The target is an Ada family regulatory protein from Lactobacillales, and the sequence shown may be only one domain of it. The binder is a 66-residue minibinder: two helices joined by a loop.

Target: MQQLFQPKFFTQSFDKQTPHMIYISKVDKKDRNHPRTLHSHSEIVKLILITGGQGNIFIDEEQVPVQKGDLVVYNSGVIHEEFFRNEAVSLYCIGLRGINEKGLQAGELVPEQSSPVFKTGELFPSIVNLFETCYFILEQRKSNYAMIVQQLFETLLILIKTNILLPGNDKSENSEKLAIVQNIKLYMDKNYTEEFKIKNLENNKQWQINPFYFAHKFKDIYGYSPIEYLQRRRIGEAQTLLITTNLSVTEIANSVDFNSSAYFSTIFKKIVSLSPKEYRKQYVKH

Starting design: MSIREKIKQIAQELLYLIEELQEMANNIDDDDDDPNNEDVKEIMAIIEIISILSDILDILYDLVQQ

Here is the predicted structure of the unmutated complex.
């Protein structure tokens, strides 16, 4: 591990409430098998970007899996250990001070109850470039390097705070299950003409969600059961077809995945308070 | 198995029953473009049953919440 420090005269110029970088470290895949037992530091927050491989981090008596593209945040005072069993991992680590986020305690960049692991997603190339540039400039120590590194770090910090360190972007179990519910809802919105059975979620490897949890959480978020939601999505499309086309009620029912025109008309009337024929007559003027 | 887990199991079975009843109602119309009143009455009865079961499912959700 190669650790590069900002000069002490530079870091000493910052007050307790101004975020500033203390050091940046680089760990290559070649550096494995050198466990570093780090004691918590009461004032240092750590940002760890996983740039290659996969492994586990140790947080609060648990090992948490990490992989390329993950950003790990250790609030100040968190007991942690950087070791990677079974896999070579490459990473950058920034140690920083001066974190005083609104609504959190001093030295807390993320809420204590959240997972410390976040996905960088589409921003990974930009974030890795900022880490790499900070490391390179600090390694070269050319004119104004300390100020340049600090400005790059401030840009990096703003970028991750506004785009990555968000509620629901952490890799906690609850955040992942919530994202799956939202993805299934988006699937239902797009694919409303296709068969959808909640029963099939039990064995679906793509989503890996319990049908009871899905149905319960879906209703909490969207106000309808998944079945009722899909019916309403289909009936809304049917309303459009009734006023913009000359298709028969039977043709419209089939186009929105109803097998029975009698069933379709009954559901339509329950939701819209008019039959399909009455709706077309009232909203299509000749 | 805890009572909470048994209630979750019952709620899941109820969810599947509602889905099955919906499929049954959707298959009553046998290709006749002029459905009779008996088919509509049967569909409406199934929808009424689904409504009652959905209300029970909501109670079960409340029981397992917290």
């Amino acid at each position: 591990m190669q650790q590069l420090f900002q000069p002490k005269f530079f870091t000493q110029s910052f007050d307790k409430q101004t975020p500033h970088m203390i050091y940046i470290s680089k760990v290559d895949k070649k550096d494995r098998n050198h466990p570093r037992t780090l004691h918590s530091h009461s004032e240092i927050v750590k940002l760890i970007l996983i740039t290659g491989g996969q492994g586990n981090i140790f947080i609060d008596e648990e090992q948490v899996p990490v992989q390329k593209g993950d950003l790990v945040v250790y609030n100040s005072g968190v007991i942690h250990e950087e070791f990677f069993r079974n896999e070579a991992v490459s990473l950058y680590c920034i140690g920083l001070r001066g974190i005083n986020e609104k609504g959190l305690q001093a030295g807390e960049l993320v809420p204590e109850q959240s997972s410390p692991v976040f996905k960088t997603g589409e921003l990974f190339p930009s974030i890795v470039n900022l880490f790499e540039t900070c490391y390179f400039i600090l390694e070269q120590r050319k004119s104004n390097y300390a100020m340049i590194v600090q400005q790059l770090f401030e840009t990096l910090l703003i970028l991750i705070k506004t785009n990555i360190l968000l509620p629901g972007n952490d890799k906690s179990e609850n955040s992942e299950k919530l994202a799956i519910v939202q993805n299934i809802k988006l699937y239902m919105d797009k694919n409303y003409t296709e068969e959808f059975k909640i029963k099939n979620l039990e064995n679906n490897k793509q989503w890996q969600i319990n049908p009871f949890y899905f149905a319960h959480k879906f209703k909490d978020i969207y106000g309808y059961s998944p079945i009722e939601y899909l019916q309403r999505r289909r009936i809304g499309e049917a309303q459009t077809l009734l006023i913009t086309t000359n298709l028969s009620v039977t043709e419209i029912a089939n186009s929105v995945d109803f097998n029975s025109s009698a069933y379709f008309s009954t559901i339509f009337k329950k939701i819209v308070s008019l039959s399909p024929k009455e709706y077309r007559k009232q909203y299509v003027k000749h | 198995m805890s009572i909470r887990e048994k209630i979750k199991q019952i709620a899941q079975e109820l969810l599947y029953l509602i889905e099955e009843l919906q499929e049954m109602a959707n298959n009553i119309d046998d290709d006749d473009d002029d459905p009779n009143n008996e088919d509509v009455k049967e569909i409406m009865a199934i929808i009424e049953i689904i409504s009652i079961l959905s209300d029970i499912l909501d109670i079960l959700y409340d029981l397992v919440q917290q």

Both helices of the binder lie against the target. On helix 1, Leu15 sits among the target's Ile198, Pro211 and Ala215, while Lys8 and Ala11 touch its Phe212. Glu23 pairs with the target's Lys197, though the target's Glu195 is close by with the same charge. Near the end of that helix, Asn26 hydrogen-bonds to the target's loop at Asn259 and Ser260. On helix 2, Ile43 and Ile47 cover the target's Tyr263 and Thr266, Asp58 forms a salt bridge with its Lys219, and Tyr61 lies on its Phe212 and His216.

All the structures here are modelled, and every effect on binding is a computed estimate that no experiment has checked. Each mutant is compared with the parent, the best design so far, and replaces it only if it is predicted to bind better.

## Mutant 1

Q: Does Asp58→Thr + Tyr61→His make the binder stick better to the target?

A: No, binding is predicted to get worse, so the parent stays. Thr58 loses the salt bridge to the target's Lys219 and now only grazes it. His61 gains a hydrogen bond to the target's His216 but gives up Phe212. A lost charge pair and a smaller aromatic contact could both contribute, and this pair of swaps can't separate them.

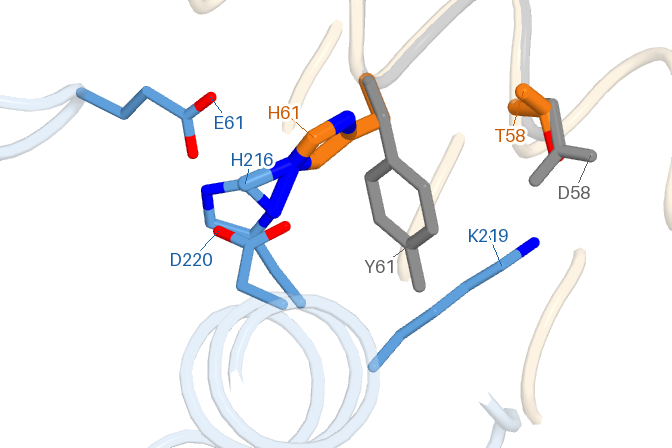
Tyr61→His and Asp58→Thr beside the target's His216, Lys219 and Asp220, with old side chains gray, new ones orange and target residues blue. These views use one predicted model apiece and draw its polar contacts as dashes; the description keeps to bonds found in a majority of the models.

## Mutant 2

Q: Is the Leu15→Val + Gln22→Trp variant worth synthesizing if the goal is tighter binding?

A: Probably not; predicted binding looks unchanged, and the parent stays. Trp22 spreads from the target's Ile227 onto Gln231, Tyr263 and Ile267, and Asp34 picks up a salt bridge with Lys277. Against that, Val15 loses Pro211, Asn26 loses its hydrogen bonds to Ser260, and Ile47 comes off Tyr263. The gains and losses may simply offset each other.

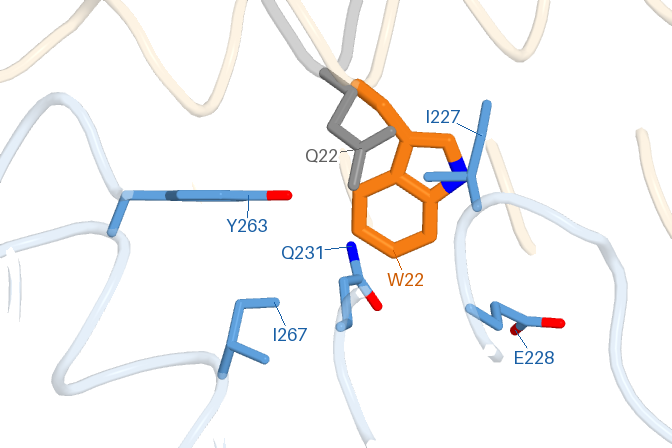
Gln22→Trp near the target's Ile227, Gln231, Tyr263 and Ile267.

## Mutant 3

Q: Does Gln22→Lys + Asp29→Pro + Asp33→Glu + Met44→Ala strengthen or weaken the complex with the target?

A: It is predicted to weaken it, and the parent stays. Lys22 still rests on the target's Ile227. In the loop, Pro29 loses Asp29's contact with Ala262. Residues 33 and 44 had only faint contacts, with Thr250 and Thr266, and these vanish. The losses are small, so the contacts explain the result only in part.

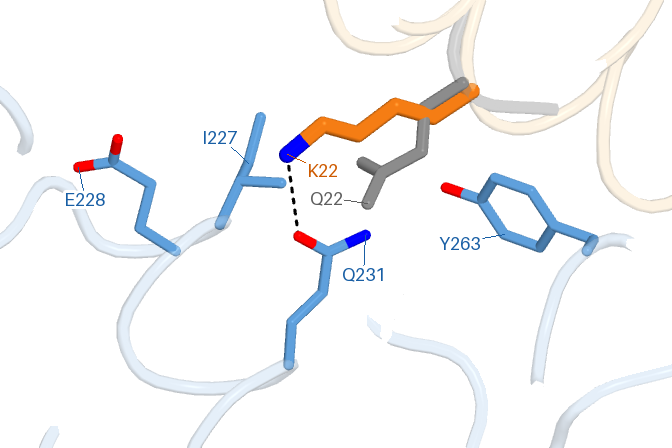
Gln22→Lys near the target's Ile227, Glu228, Gln231 and Tyr263.

## Mutant 4

Q: What happens to affinity for the target when Lys8→Glu + Asn26→Asp + Ile47→Val + Gln65→Asp is introduced?

A: Affinity is predicted to rise, and this mutant becomes the new parent. Asp26 keeps Asn26's hydrogen bonds to the target's Asn259 and Ser260 and adds contact with Phe258. Asp65 hydrogen-bonds to His216, which Gln65 only brushed. Glu8 stays on Phe212, while the smaller Val47 keeps Tyr263 and Ile267 but drops Thr266 and Lys270. The added polar contact at 65 may help, though no single swap can be credited.

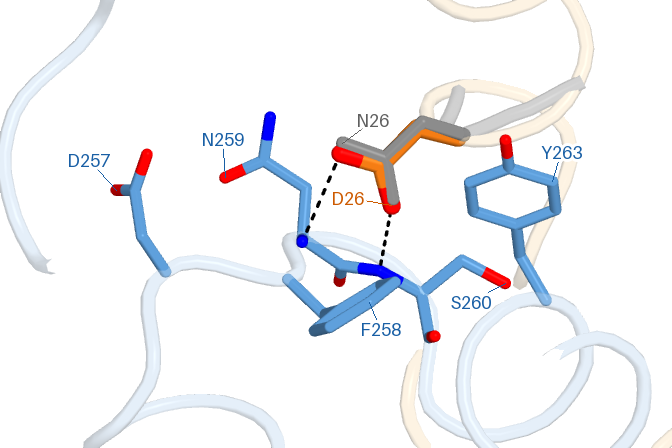
Asn26→Asp beside the target's Phe258, Asn259, Ser260 and Tyr263.

## Mutant 5

Q: Is Ala11→Gly + Glu19→Met + Asp33→Glu + Pro35→Glu harmful or helpful to the complex with the target?

A: Neither; it is predicted to be roughly neutral, and the parent stays. Met19 keeps the target's Lys197, Ile198 and Ile227 but loses the hydrogen bond to Ile198's backbone. Glu33 gives up Asp33's hydrogen bonds to Thr250, Glu35 leaves Ala262, and Gly11 barely reaches Phe212. In return, Leu15 reaches Pro211, Leu57 reaches Phe212, and Ile28's backbone bonds to Ser260. These new contacts may make up for the lost ones.

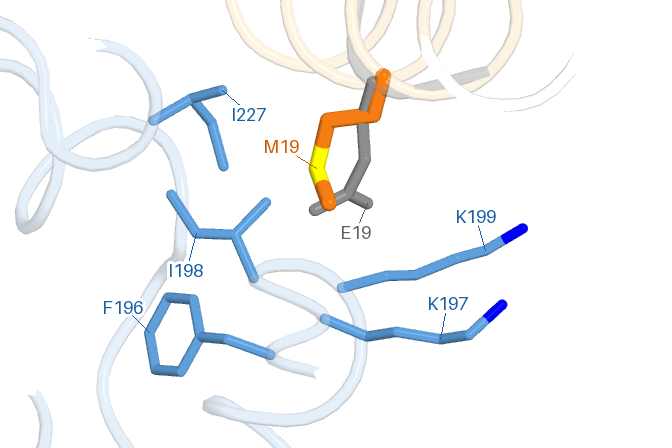
Glu19→Met near the target's Lys197, Ile198, Lys199 and Ile227.

## Mutant 6

Q: What verdict would you give Tyr16→Phe + Gln22→Thr for binding the target?

A: Favourable; binding is predicted to go up, and this mutant becomes the parent. Phe16 covers the same two target residues as Tyr16, Lys199 and Pro211. Tyr16's hydroxyl made no hydrogen bond to the target, so losing it probably costs little. Thr22 only skims Ile227, Gln231 and Tyr263. Nearby, Gln12 now bonds to Phe212's backbone, Glu19 to Lys199's backbone, and Leu15 touches Pro211.

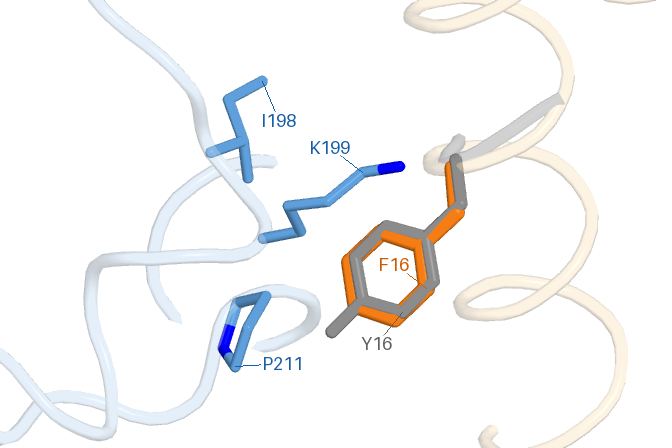
Tyr16→Phe beside the target's Ile198, Lys199 and Pro211.

## Mutant 7

Q: Does Glu8→Gly + Met44→Ala make the binder stick better to the target?

A: No, it is predicted to bind worse, and the parent stays. Gly8 has no side chain to lay on the target's Phe212, so that contact nearly disappears. Gln12, one turn along the helix, also loses Pro211 and its hydrogen bond to Phe212's backbone. Met44 had only a faint touch on Thr266, so the trouble more likely lies around Phe212, though the two swaps were not tested apart.

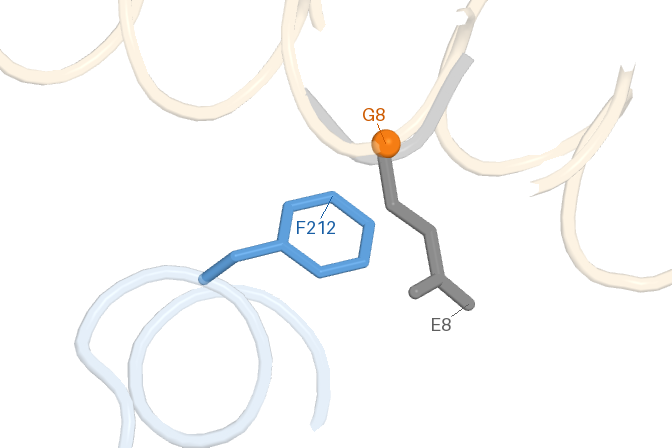
Glu8→Gly facing the target's Phe212.

## Mutant 8

Q: Is the Leu15→Ile + Asp30→Ser variant worth synthesizing for tighter binding?

A: Likely worth it; binding is predicted to improve, and this mutant becomes the parent. Ile15 stays in the hydrophobic patch, keeping the target's Ile198 and Ala215 and trading Pro211 for Phe212. Asp30 had no steady contact, whereas Ser30's backbone bonds to Ser261 and Ala262, and neighbouring Asp31 also bonds to Ser261. These extra hydrogen bonds in the loop may account for part of the gain.

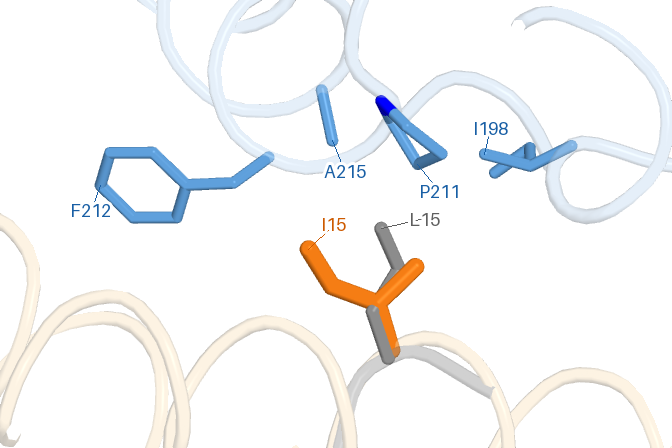
Leu15→Ile among the target's Ile198, Pro211, Phe212 and Ala215.

## Mutant 9

Q: Does Glu8→Met + Gln12→Trp + Thr22→Tyr + Ile43→Val strengthen or weaken the complex with the target?

A: It is predicted to weaken it by a large margin, and the parent stays. Trp12 lies on the target's Asn210, Pro211 and Phe212 but loses Gln12's hydrogen bonds there. Tyr22 makes fuller contact with Ile227, Gln231 and Tyr263, while Met8 and Val43 keep their old partners. Elsewhere, Asp26, Asn27 and Ser30 each lose a hydrogen bond to the target's loop. Extra hydrophobic surface seems unable to replace that lost polar network.

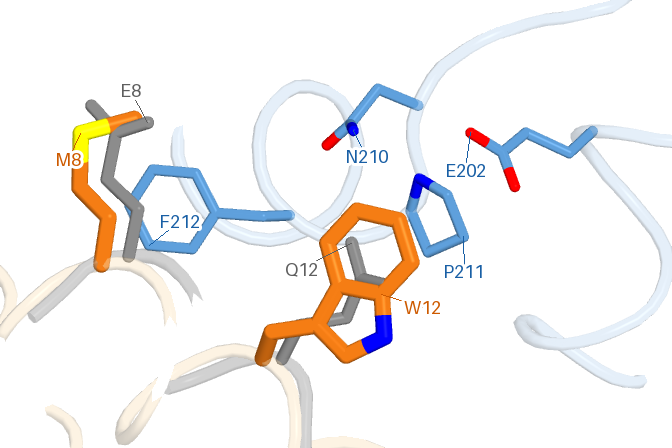
Gln12→Trp and Glu8→Met near the target's Asn210, Pro211 and Phe212.

## Mutant 10

Q: What happens to affinity for the target when Ile28→Val + Ser30→Gln is introduced?

A: Affinity is predicted to hold steady, and the parent stays. Val28 keeps its backbone hydrogen bond to the target's Ser260. Gln30 keeps the backbone pairing with Ala262 and adds side-chain contact there, but loses the bond to Ser261. Because these bonds come from the binder's backbone, they may depend less on which side chain is present.

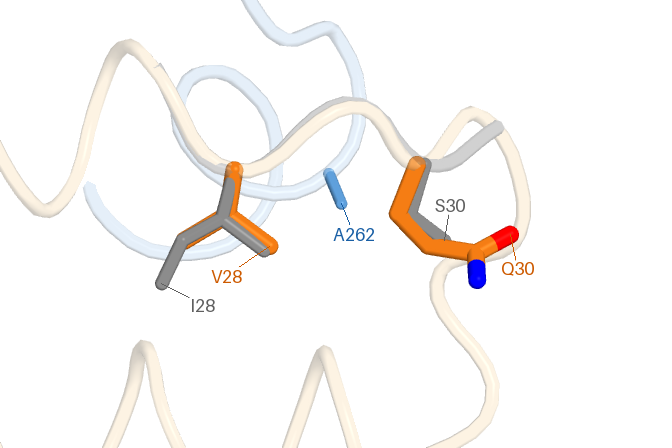
Ser30→Gln and Ile28→Val near the target's Ala262.

## Mutant 11

Q: Is Ile15→Lys + Glu19→Leu harmful or helpful to the complex with the target?

A: Harmful, and by a large predicted margin; the parent stays. The model no longer settles on a placement it can trust, so there are no new contacts to interpret. In the parent, Ile15 sits among the target's Ile198, Phe212 and Ala215, and Glu19 bonds to the backbone of Ile198 and Lys199. A charged lysine probably suits that hydrophobic patch badly, but the share of each swap is unknown.

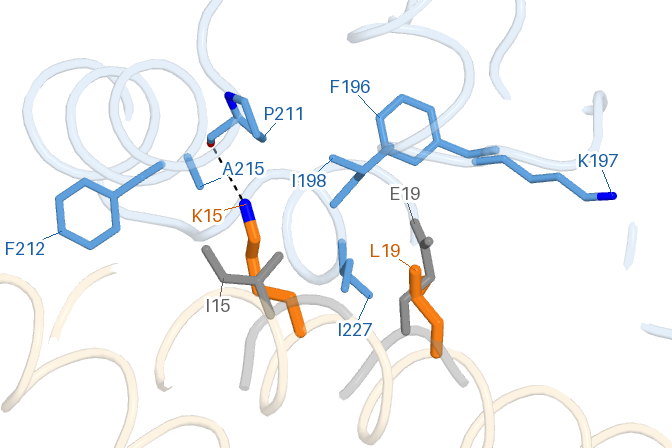
Glu19→Leu and Ile15→Lys near the target's Lys197, Ile198, Phe212, Ala215 and Ile227.

## Mutant 12

Q: What verdict would you give Glu23→Asp + Asp26→Pro for binding the target?

A: Unfavourable; binding is predicted to go down, and the parent stays. Asp23 keeps the salt bridge to the target's Lys197. Pro26 keeps only Tyr263, losing Phe258, Asn259 and every hydrogen bond to Asn259 and Ser260. Proline's side chain can't hydrogen-bond, which probably matters here. Asn27 and Asp31 also lose their bonds to Asn259 and Ser261.

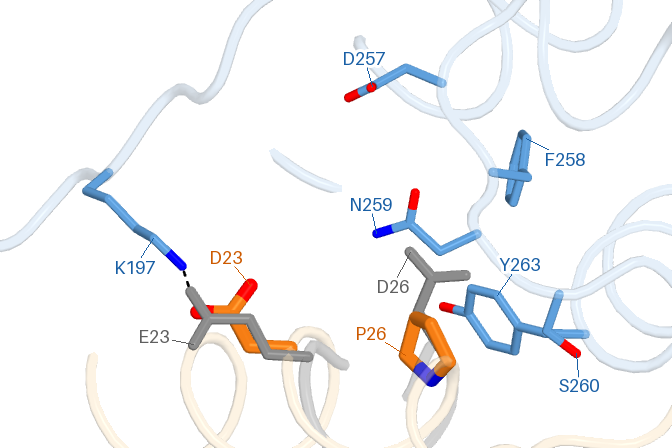
Asp26→Pro and Glu23→Asp near the target's Lys197, Phe258, Asn259, Ser260 and Tyr263.

## Mutant 13

Q: Does Asp26→Val + Asp32→Tyr + Tyr61→Ile + Asp65→Ser make the binder stick better to the target?

A: No, binding is predicted to be far worse, and the parent stays. Val26 still touches the target's Asn259 and Tyr263, but its hydrogen bonds are gone. Ile61 keeps His216 and loses Phe212. Ser65 still bonds to His216, and Tyr32 gains Ala262 and Ser265. A nonpolar side chain at 26 can't replace the acid's hydrogen bonds, a likely part of the drop.

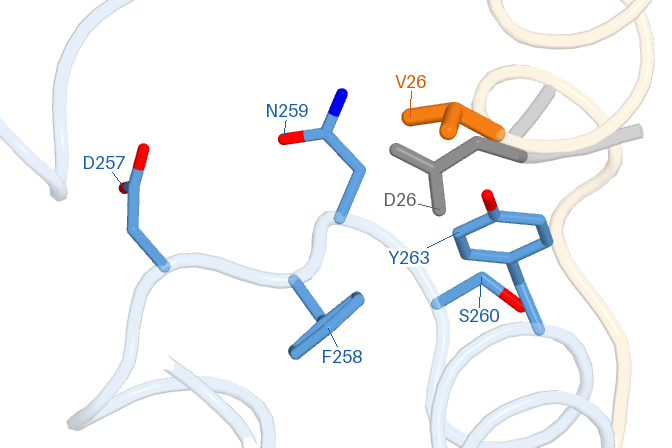
Asp26→Val beside the target's Phe258, Asn259, Ser260 and Tyr263.

## Mutant 14

Q: Is the Glu23→Trp + Ala25→Met + Asp26→Leu + Ser30→Met variant worth synthesizing for tighter binding?

A: No, it is predicted to bind far worse, and the parent stays. Again the modelled placement is too uncertain to read contacts from. The parent's Glu23 pairs with the target's Lys197, and its Asp26 bonds to Asn259 and Ser260. Replacing both acids with hydrophobic groups probably removes those interactions, but four swaps at once leave the blame shared.

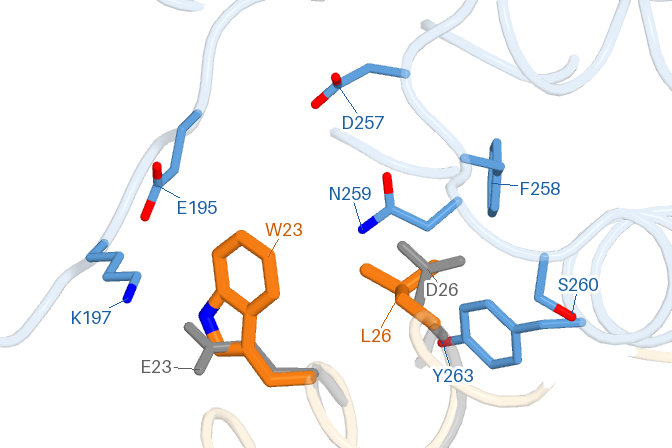
Asp26→Leu and Glu23→Trp, laid onto the earlier design's pose, near the target's Lys197, Asn259, Ser260 and Tyr263.

## Mutant 15

Q: Does Ile18→Val + Glu23→Ser + Ser51→Thr + Tyr61→His strengthen or weaken the complex with the target?

A: It is predicted to weaken it, and the parent stays. Uncharged Ser23 loses the salt bridge to the target's Lys197, a plausible cost. His61 bonds to His216 and Asp220 but leaves Phe212. Thr51 gains a hydrogen bond to Lys270, and Val18 still only brushes Ile227. The new bonds evidently don't compensate in the prediction.

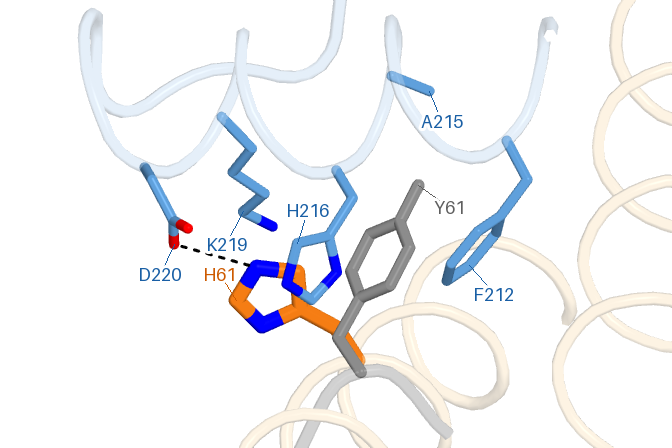
Tyr61→His near the target's Phe212, His216, Lys219 and Asp220.

## Mutant 16

Q: What happens to affinity for the target when Phe16→Trp + Ile43→Thr is introduced?

A: Affinity is predicted to fall, and the parent stays. Trp16 keeps the target's Lys199 and Pro211 and adds Ile198. Thr43 holds Tyr263 but loses Ala262 and Thr266, perhaps because it is less hydrophobic than isoleucine. Gln12, Asn27 and Ser30 each lose a hydrogen bond to the target as well.

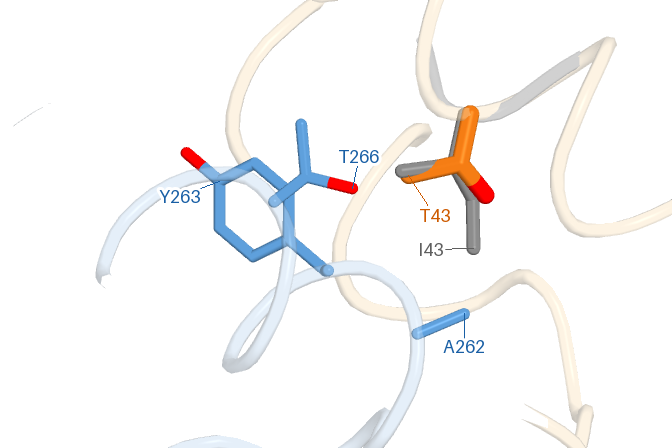
Ile43→Thr near the target's Ala262, Tyr263 and Thr266.

## The final design

The best design is the parent left standing, the one set by mutant 8. It is predicted to bind far better than the starting design, and its modelled interface is confident.

Final design: MSIREKIEQIAQELIFLIEELTEMADNIDSDDDDPNNEDVKEIMAIVEIISILSDILDILYDLVDQ

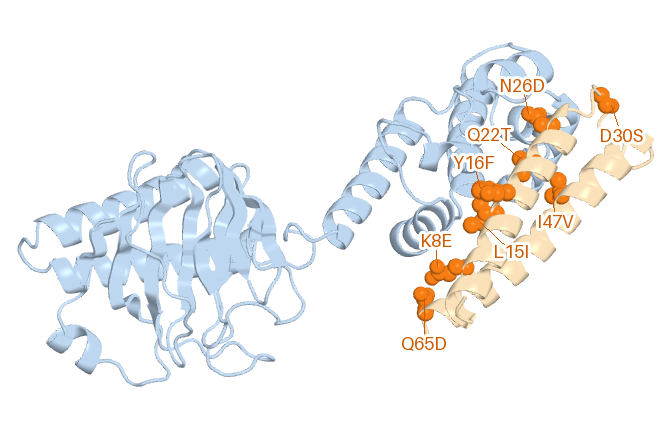
The whole final complex, target pale blue and binder pale orange, with the side chains that differ from the start shown as orange spheres.

## What this target wants from a binder

The predictions favor a hydrophobic helix face with polar groups around it. Position 15 wants a medium-sized aliphatic side chain against the target's Ile198 and Ala215: leucine, valine and isoleucine all keep that contact, while lysine appears only in a mutant with no trustworthy placement. Position 16 suits an aromatic ring on Lys199 and Pro211, and phenylalanine serves without tyrosine's hydroxyl. Position 43 favors isoleucine over Ala262, Tyr263 and Thr266.

Position 26 wants a small polar side chain, asparagine or aspartate, that bonds to the loop at Asn259 and Ser260. Proline, valine and leucine there all come in mutants predicted to be worse. An acid at 23 can pair with Lys197, and one at 58 with Lys219. Tyrosine at 61 covers both Phe212 and His216, and every mutant replacing it is predicted to do worse, always alongside other swaps. Position 8 needs a side chain that reaches Phe212, which glycine lacks.

It looks best to avoid trading hydrogen bonds for bulk, as with tryptophan at 12. Larger side chains at 22 add contacts without any predicted gain. In the loop, backbone bonds from 28 and 30 to residues 260 to 262 are worth preserving. Since most swaps were tested together, these are leanings rather than rules.